# A nanobody against the UPF0251 protein Ana3638_07115: substitutions across the binding surface

The target is the bacterial UPF0251 protein Ana3638_07115, and the binder is a nanobody; each chain is numbered sequentially from its first residue.

Target sequence: MPRSAKCRKVCAEFDHKVFTPEDNRLGYIVLSVDELEALRLCDLEDLEQEDAAKKMGISRGTFQRILYSGRHKTVEALCDGKGILVQGGNYEITERDCHCDFGCKRCKKQP

Starting nanobody sequence: QVQLQESGGGLEQAGDSLRLSCAASGLTVPVLAAGWFRQAPGKEREFVAYIIPSVGIPYYTNSVKGRFTISRDNAKNTVYLQMNSLKPEDTAVYYCARAVGDTIGPSESDYDYWGQGTQVTVSS

Computed backbone of the complex, before any changes:
């Protein structure tokens, strides 16, 4: 089954984060919340795509499409000098503990 | 069908103020940006301003900074352009636009829906 879920599970609240270059005359690329979660799980937390897809409640194929879209948008913004607005996407917020227990390097925060 | 309706255009004297409104109907997805463009006789349509409705961040072309203010009322799906200290150079047809894709910016290609335009004429 290549795809089964319409709503992606997201461990963190990313909505309405805004990243603006020093000169913002060129506008913004819109990165969806599910795209940013895929990037976080795979490229920041170093999870294998299969494991990251499980955390998002989607197939690996669907995860890869979301991941590649997110990577493209991020690099386009950086290369073109555009800002990034994190907004939208098809997702629901989940409890953080199940994603953080997957070996996330960022979840081991010391006081 | 998405429809954008501008209102508030008219004839004004230099130094006066005018407020344009643009109401949207038929939108089924969130709006990423709402913008205003203008086209003077014999010239290409040019960017005036946009606002990002979700966060309220505006952006203006240099020639209108400090004189024009873009704002929104999300409950009414309406965007406004308050035009103060009008100059004869502001004479144009003003078009509102909405972006629903993946980009926000000052280019016409960033916008998916367009209004019919409202005439603003500023006499010296």
């Amino acid at each position: 089954m290549p795809r089964s879920a319409k709503c992606r599970k997201v461990c963190a609240e990313f909505d309405h984060k805004v990243f603006t270059p020093e000169d913002n005359r060129l506008g913004y690329i819109v990165l969806s919340v599910d795209e940013l979660e895929a990037l976080r799980l795979c490229d920041l937390e170093d999870l294998e795509q299969e494991d990251a897809a499980k955390k998002m409640g989607i197939s690996r194929g669907t995860f890869q499409r979301i991941l590649y879209s997110g990577r493209h948008k991020t690099v386009e913004a950086l290369c073109d000098g555009k800002g990034i607005l994190v907004q939208g996407g098809n997702y629901e917020i989940t409890e953080r503990d199940c994603h953080c227990d997957f070996g996330c390097k960022r979840c081991k925060k010391q006081p | 069908q998405v429809q954008l309706q501008e209102s508030g255009g008219g004839l004004e004297q230099a130094g006066d103020s005018l407020r344009l409104s643009c109401a949207a109907s038929g939108l089924t997805v969130p709006v990423l940006a709402a913008g205003w463009f203008r086209q003077a006789p014999g010239k290409e349509r040019e960017f005036v301003a946009y606002i990002i409705p979700s966060v309220g961040i505006p952006y203006y072309t240099n020639s209108v900074k400090g004189r024009f203010t873009i704002s929104r009322d999300n409950a009414k799906n309406t965007v406004y352009l308050q035009m103060n200290s009008l100059k004869p150079e502001d004479t144009a047809v003003y078009y509102c636009a909405r972006a629903v894709g993946d980009t926000i910016g000052p280019s016409e290609s960033d916008y998916d829906y367009w209004g019919q335009g409202t005439q603003v004429t500023v006499s010296s």

The structures and the outcomes below are alike computed: each change is judged on a modelled complex and on how favourable its interface appears, and nothing here has been measured.

## CDR3 and CDR2 on the Tyr28–Val30 strand and the Asn24–Arg25 loop

The first variant carries T103S. Thr103 sits in CDR3 of the binder and makes only slight contact with Tyr28 and Ile29 of the target. Against the target, the T103S form is predicted to perform on a par with the starting design, which remains the current lead. Ser103 touches Tyr28 and Val30 just as lightly. Both side chains are small, so there is probably little contact here to gain or lose.

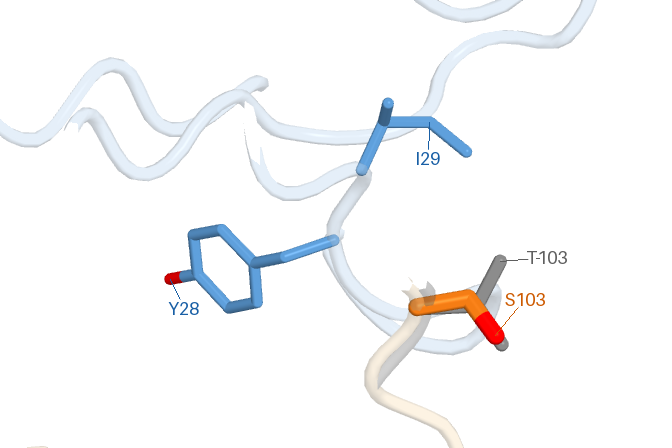
Close-up of T103S with target residues Tyr28 and Ile29; the old side chain is gray, the new one orange and the target's residues blue. Throughout, dashed lines are the polar contacts of just the one model drawn; the description keeps to bonds found in a majority of the models.

Next to it in CDR3, Asp102 is replaced in D102L. The aspartate forms a salt bridge with the target's Lys73, packs against that residue, and shares a backbone-to-backbone hydrogen bond with Val30. With D102L, the predicted hold of the binder on the target loosens, and Asp102 is kept. The model does not settle on a position for Leu102, so its contacts cannot be read. A likely reason is that leucine has no charge to pair with the lysine.

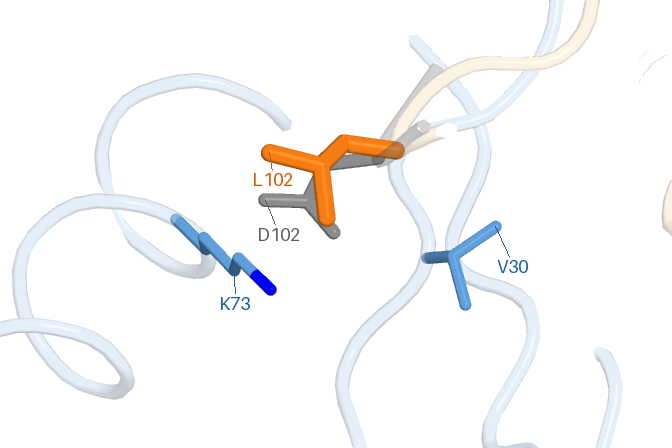
Close-up of D102L with target residues Val30 and Lys73.

Y59F moves to CDR2, where Tyr59 of the binder lies against Asn24 and Arg25 in a target loop. The Y59F variant is expected to keep its affinity, about level with the current lead, which stays as it is. Phe59 rests on the same two residues. The two side chains differ only by a hydroxyl, which therefore seems to contribute little here.

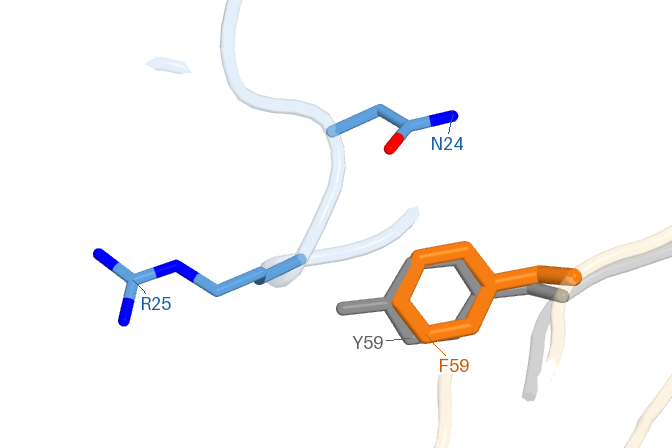
Close-up of Y59F with target residues Asn24 and Arg25.

I104S returns to CDR3. Ile104 packs on the target's Tyr28 and Val30 and pairs with Tyr28 through a backbone-to-backbone hydrogen bond. Under the I104S variant, interaction with the target is predicted to be largely unaffected, and Ile104 stays in the lead. Ser104 retains the backbone pairing, and its side chain adds a hydrogen bond to the backbone of Tyr28, while the apolar packing disappears. Elsewhere in the binder, Tyr50 gains a hydrogen bond to the backbone of Asn24 and contact with Gly27, and Ile57 comes to rest on Tyr28. These gains may offset the lost packing.

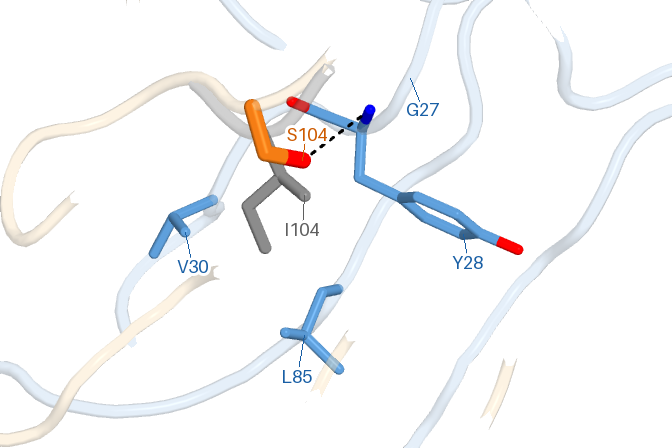
Close-up of I104S with target residues Gly27, Tyr28, Val30 and Leu85.

I52W/D102W changes both loops at once. In CDR2, Ile52 packs on the target's Tyr28; in CDR3, Asp102 makes the Lys73 and Val30 contacts already described. The I52W/D102W variant looks like a much worse binder than the current lead in the prediction, and neither substitution is carried forward. No reliable placement emerges for either tryptophan. Removing the negative charge opposite Lys73 probably contributes, but the pair does not show how much of the loss belongs to each change.

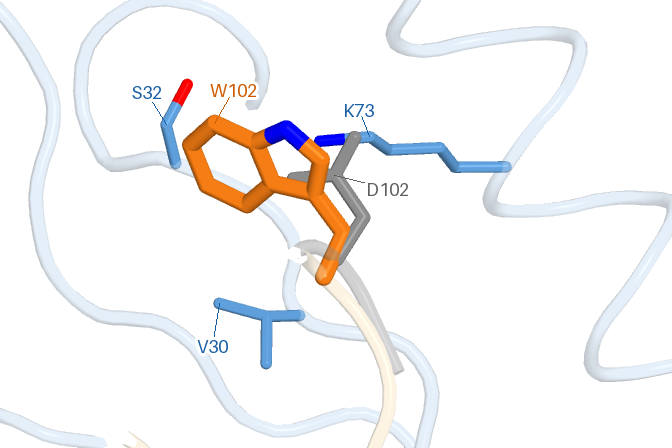
Close-up of D102W with target residues Val30, Ser32 and Lys73.

V55Y enlarges a CDR2 side chain. Val55 of the binder packs on His16 and Val18 of the target. The predicted affinity of the V55Y variant is about that of the current lead, and Val55 is retained. Tyr55 keeps both contacts, adds Leu85, and forms side-chain hydrogen bonds to the backbone of Lys17 and Val86; the binder's Ile52 also reaches Leu85. The contacts alone do not explain why so many additions bring no predicted benefit.

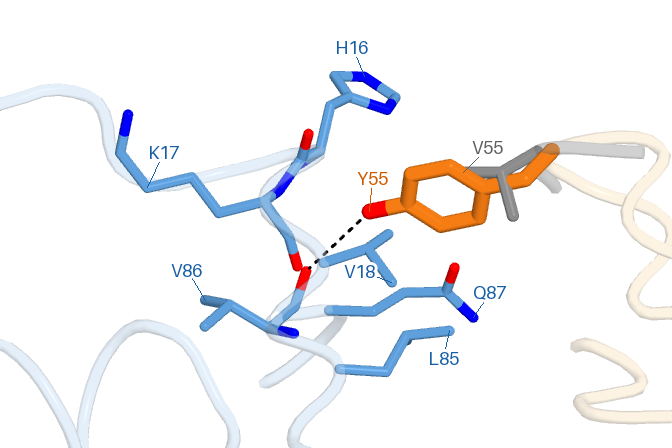
Close-up of V55Y with target residues His16, Lys17, Val18, Leu85, Val86 and Gln87.

Y59E/I104G alters two positions already tried singly: Tyr59, against Asn24 and Arg25, and Ile104, against Tyr28 and Val30. With Y59E/I104G, the hold of the binder on the target is predicted to loosen greatly, so both original residues stay. Neither new residue is placed with any certainty. Glycine has no side chain with which to replace the isoleucine's packing, which may be part of the cause, but the separate effects remain unknown.

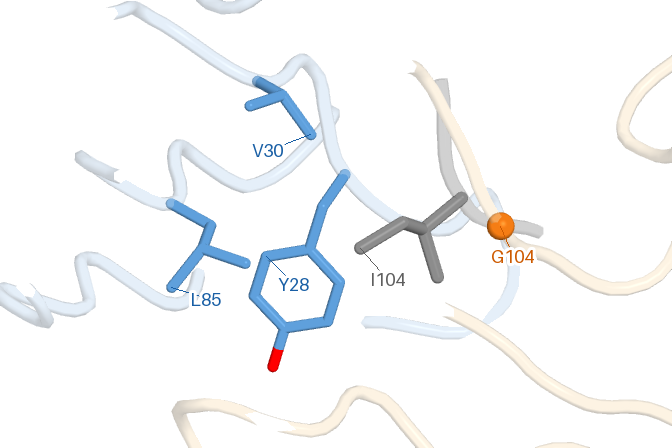
Close-up of I104G, the variant laid onto the earlier design's pose, with target residues Tyr28, Val30 and Leu85.

## CDR3 residue 103 and CDR1 residue 32

T103Y revisits the lightly engaged Thr103, which grazes Tyr28 and Ile29 of the target. Against the target, the T103Y form is predicted to perform better than the running best, and it becomes the current lead. Tyr103 packs on Ile29 and Glu76 and forms a hydrogen bond to Glu76. A larger aromatic side chain that also carries a hydroxyl plausibly suits this mixed apolar and polar patch.

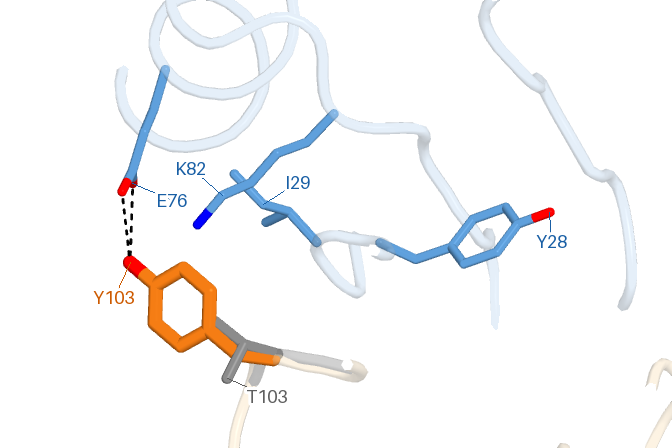
Close-up of T103Y with target residues Tyr28, Ile29, Glu76 and Lys82.

L32I changes CDR1, where Leu32 of the binder packs on the target's Val30. The L32I variant is predicted to gain affinity over the current lead and takes its place. Ile32 packs on the same valine. The listed contacts are identical, so they do not account for the improvement.

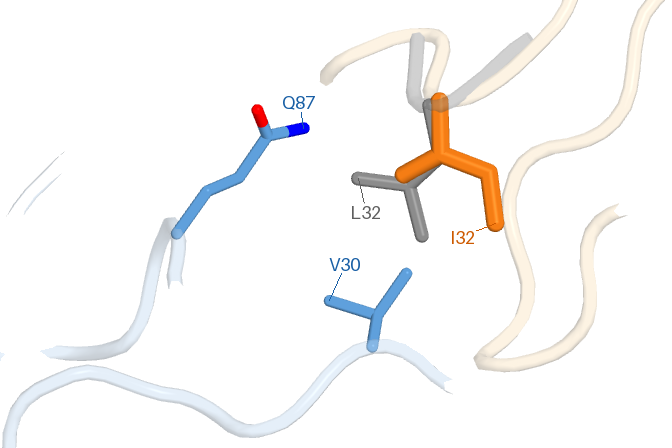
Close-up of L32I with target residues Val30 and Gln87.

I32Q then tests a polar side chain at the same position, in place of the isoleucine on Val30. The I32Q variant looks like neither a better nor a worse binder than the running best, as far as the prediction can tell, and Ile32 is kept. Gln32 still packs on Val30 and adds a hydrogen bond to the target's Gln87. That polar gain may balance the loss of an apolar side chain.

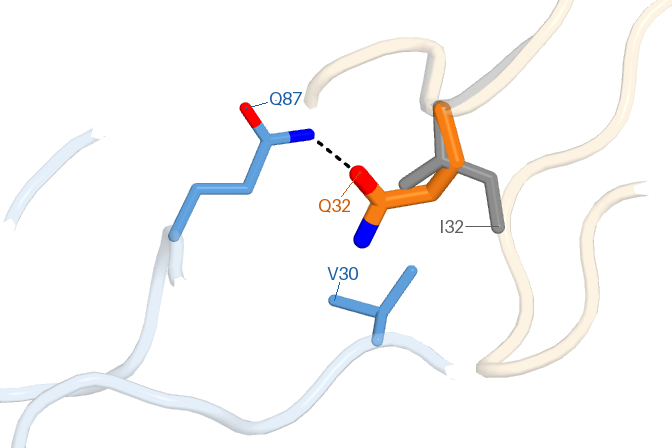
Close-up of I32Q with target residues Val30 and Gln87.

## CDR2 and CDR3 around Val18, Tyr28 and Leu85

I52M/D110L pairs a CDR2 change with one in CDR3. Ile52 packs on the target's Tyr28, whereas Asp110 has no steady contact with the target. Under the I52M/D110L variant, interaction with the target is predicted to be favoured, and both substitutions enter the current lead. Met52 covers Leu85 as well as Tyr28, and the binder's Val55 also gains contact with Leu85; Leu110 remains without steady contact. The added apolar contact offers a plausible reason, although the two changes are never separated.

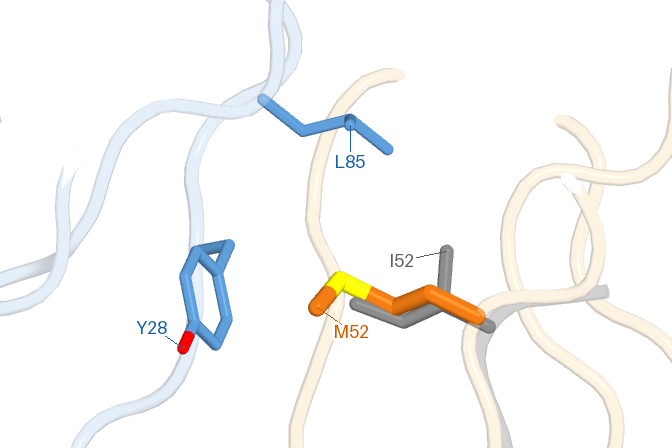
Close-up of I52M with target residues Tyr28 and Leu85.

Y103W exchanges one aromatic residue for another. In the current lead, Tyr103 packs on the target's Ile29 and Glu76 and hydrogen-bonds to Glu76. With Y103W, the hold on the target is predicted to loosen, and the tyrosine stays. Trp103 keeps Ile29, moves onto Lys82, and forms a side-chain hydrogen bond to the backbone of Leu26, but both contacts with Glu76 are gone. Their loss probably matters more than the new contacts.

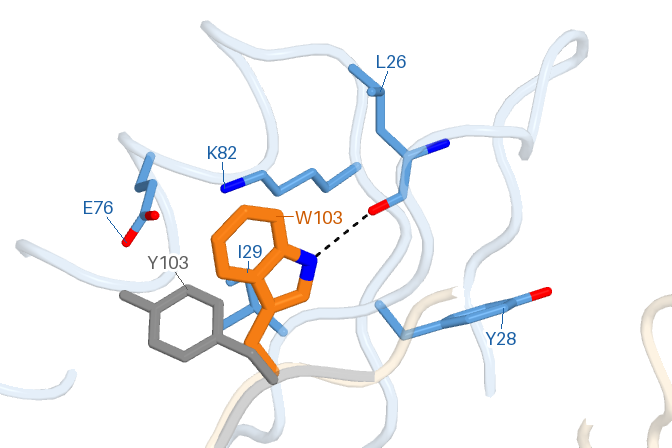
Close-up of Y103W with target residues Leu26, Tyr28, Ile29, Glu76 and Lys82.

I57W enlarges Ile57, a CDR2 residue that packs on the target's Val18. Against the target, the I57W form is expected to perform worse than the running best, and Ile57 remains. Trp57 still packs on Val18, but the neighbouring Val55 loses its contact with Leu85. The bulk of tryptophan may disturb the packing around it.

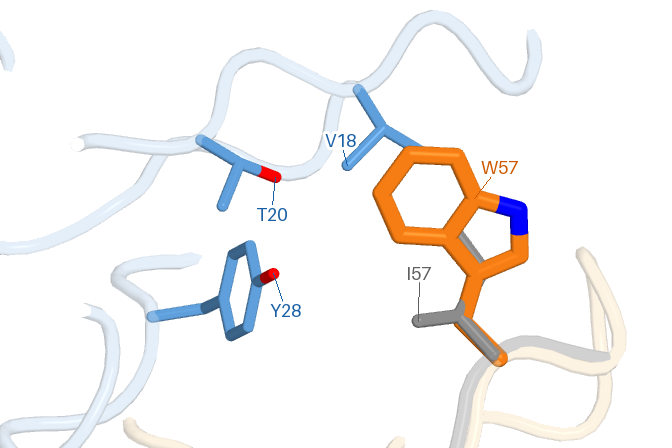
Close-up of I57W with target residues Val18, Thr20 and Tyr28.

D102E lengthens the acidic side chain that pairs with the target's Lys73 while preserving its charge. The D102E variant is predicted to keep its affinity, roughly matching the current lead, which still carries Asp102. Glu102 maintains the salt bridge, the packing on Lys73 and the backbone pairing with Val30, though it also lies close to the like-charged Glu35 of the target. Retaining the negative charge probably explains why so little changes.

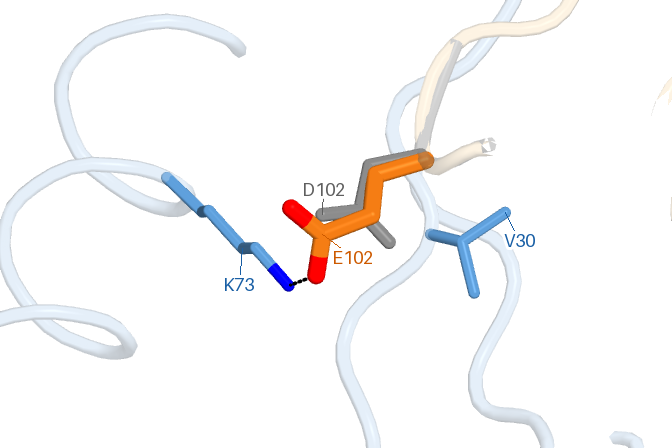
Close-up of D102E with target residues Val30 and Lys73.

I57K/I104V changes Ile57, on the target's Val18, together with Ile104, on Tyr28 and Val30. The I57K/I104V variant looks like a far worse binder than the running best in the prediction, and neither change is kept. Lys57 has no steady contact with the target. Val104 retains the backbone hydrogen bond with Tyr28 but not the side-chain packing, while Ser54 comes away from His16 and Val55 from Leu85. A charged lysine is a poor match for apolar Val18, though the share of each substitution is unresolved.

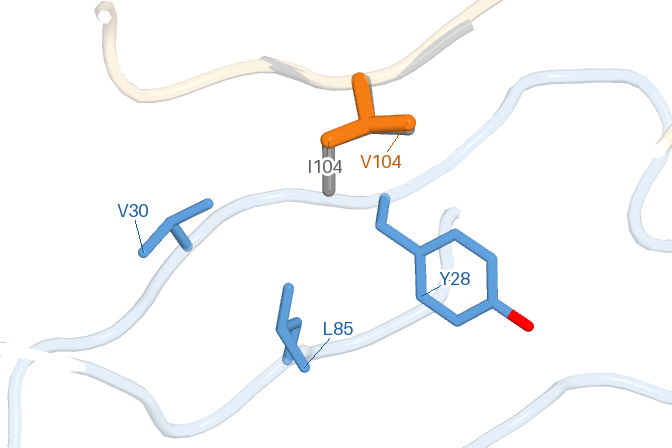
Close-up of I104V with target residues Tyr28, Val30 and Leu85.

I57M/Y103L replaces Ile57 again, this time alongside Tyr103, the residue that engages Ile29 and Glu76 of the target. Under the I57M/Y103L variant, interaction with the target is predicted to be strongly disfavoured, and the lead is unchanged. Met57 still packs on Val18, but Leu103 keeps only Ile29, and Val55 again loses Leu85. Leucine cannot form the side-chain hydrogen bond to Glu76, a likely part of the loss, although the pair leaves the contributions unseparated.

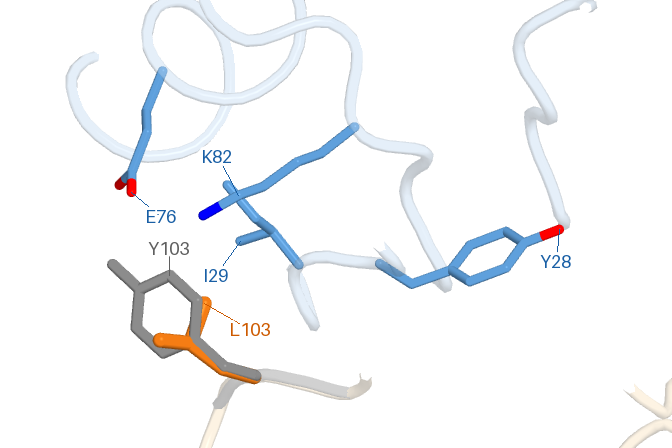
Close-up of Y103L with target residues Tyr28, Ile29, Glu76 and Lys82.

S54T/Y59L alters two CDR2 residues. Ser54 packs on the target's His16 and hydrogen-bonds to Gln87; Tyr59 covers Asn24 and Arg25. The S54T/Y59L variant is predicted to lose affinity, and both original residues are retained. Thr54 keeps the hydrogen bond and packs on Gln87, but no longer on His16, and Leu59 reaches only Arg25. Leucine lacks the broad aromatic face of tyrosine, which may account for some of the loss; the contribution of Thr54 is not isolated.

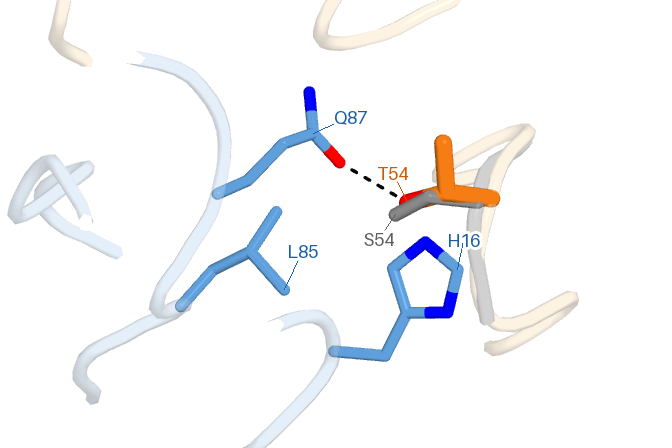
Close-up of S54T with target residues His16, Leu85 and Gln87.

## The resulting interface

The best design overall combines T103Y, L32I, I52M and D110L, and is predicted to bind far better than the starting nanobody.

Final nanobody sequence: QVQLQESGGGLEQAGDSLRLSCAASGLTVPVIAAGWFRQAPGKEREFVAYIMPSVGIPYYTNSVKGRFTISRDNAKNTVYLQMNSLKPEDTAVYYCARAVGDYIGPSESLYDYWGQGTQVTVSS

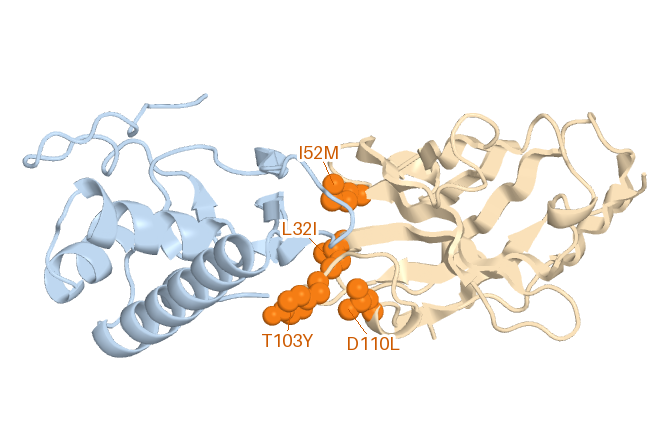
The whole final complex, with the target pale blue, the binder pale orange, and the side chains that differ from the start shown as orange spheres.

## What this target wants from a binder

The predictions favour an acidic residue at binder position 102, opposite Lys73: aspartate and glutamate serve about equally, while leucine is worse and tryptophan appears only in a much weaker pair. At 103, they favour tyrosine, which reaches both Ile29 and Glu76; threonine and tryptophan each fare worse in direct comparison, and leucine fails in combination.

Over the apolar surface, isoleucine is preferred to leucine at 32, though glutamine is tolerated. Methionine at 52 goes with a gain, shared with the change at 110, where no contact is seen. Isoleucine is the best residue tried at 57; tryptophan is worse there, and lysine and methionine occur only in failing pairs. Valine at 55 suffices, since tyrosine brings no predicted benefit.

At 104, isoleucine and serine are both acceptable, whereas glycine and valine appear only in poor pairs. An aromatic residue suits 59, with glutamate and leucine doubtful for the same reason. Serine at 54 joins His16 to Gln87, and the case against threonine is equally unseparated. Overall, the predictions advise keeping the negative charge facing Lys73, the aromatic hydroxyl near Glu76, and compact apolar packing on Val18, and avoiding added bulk that brings no better contact.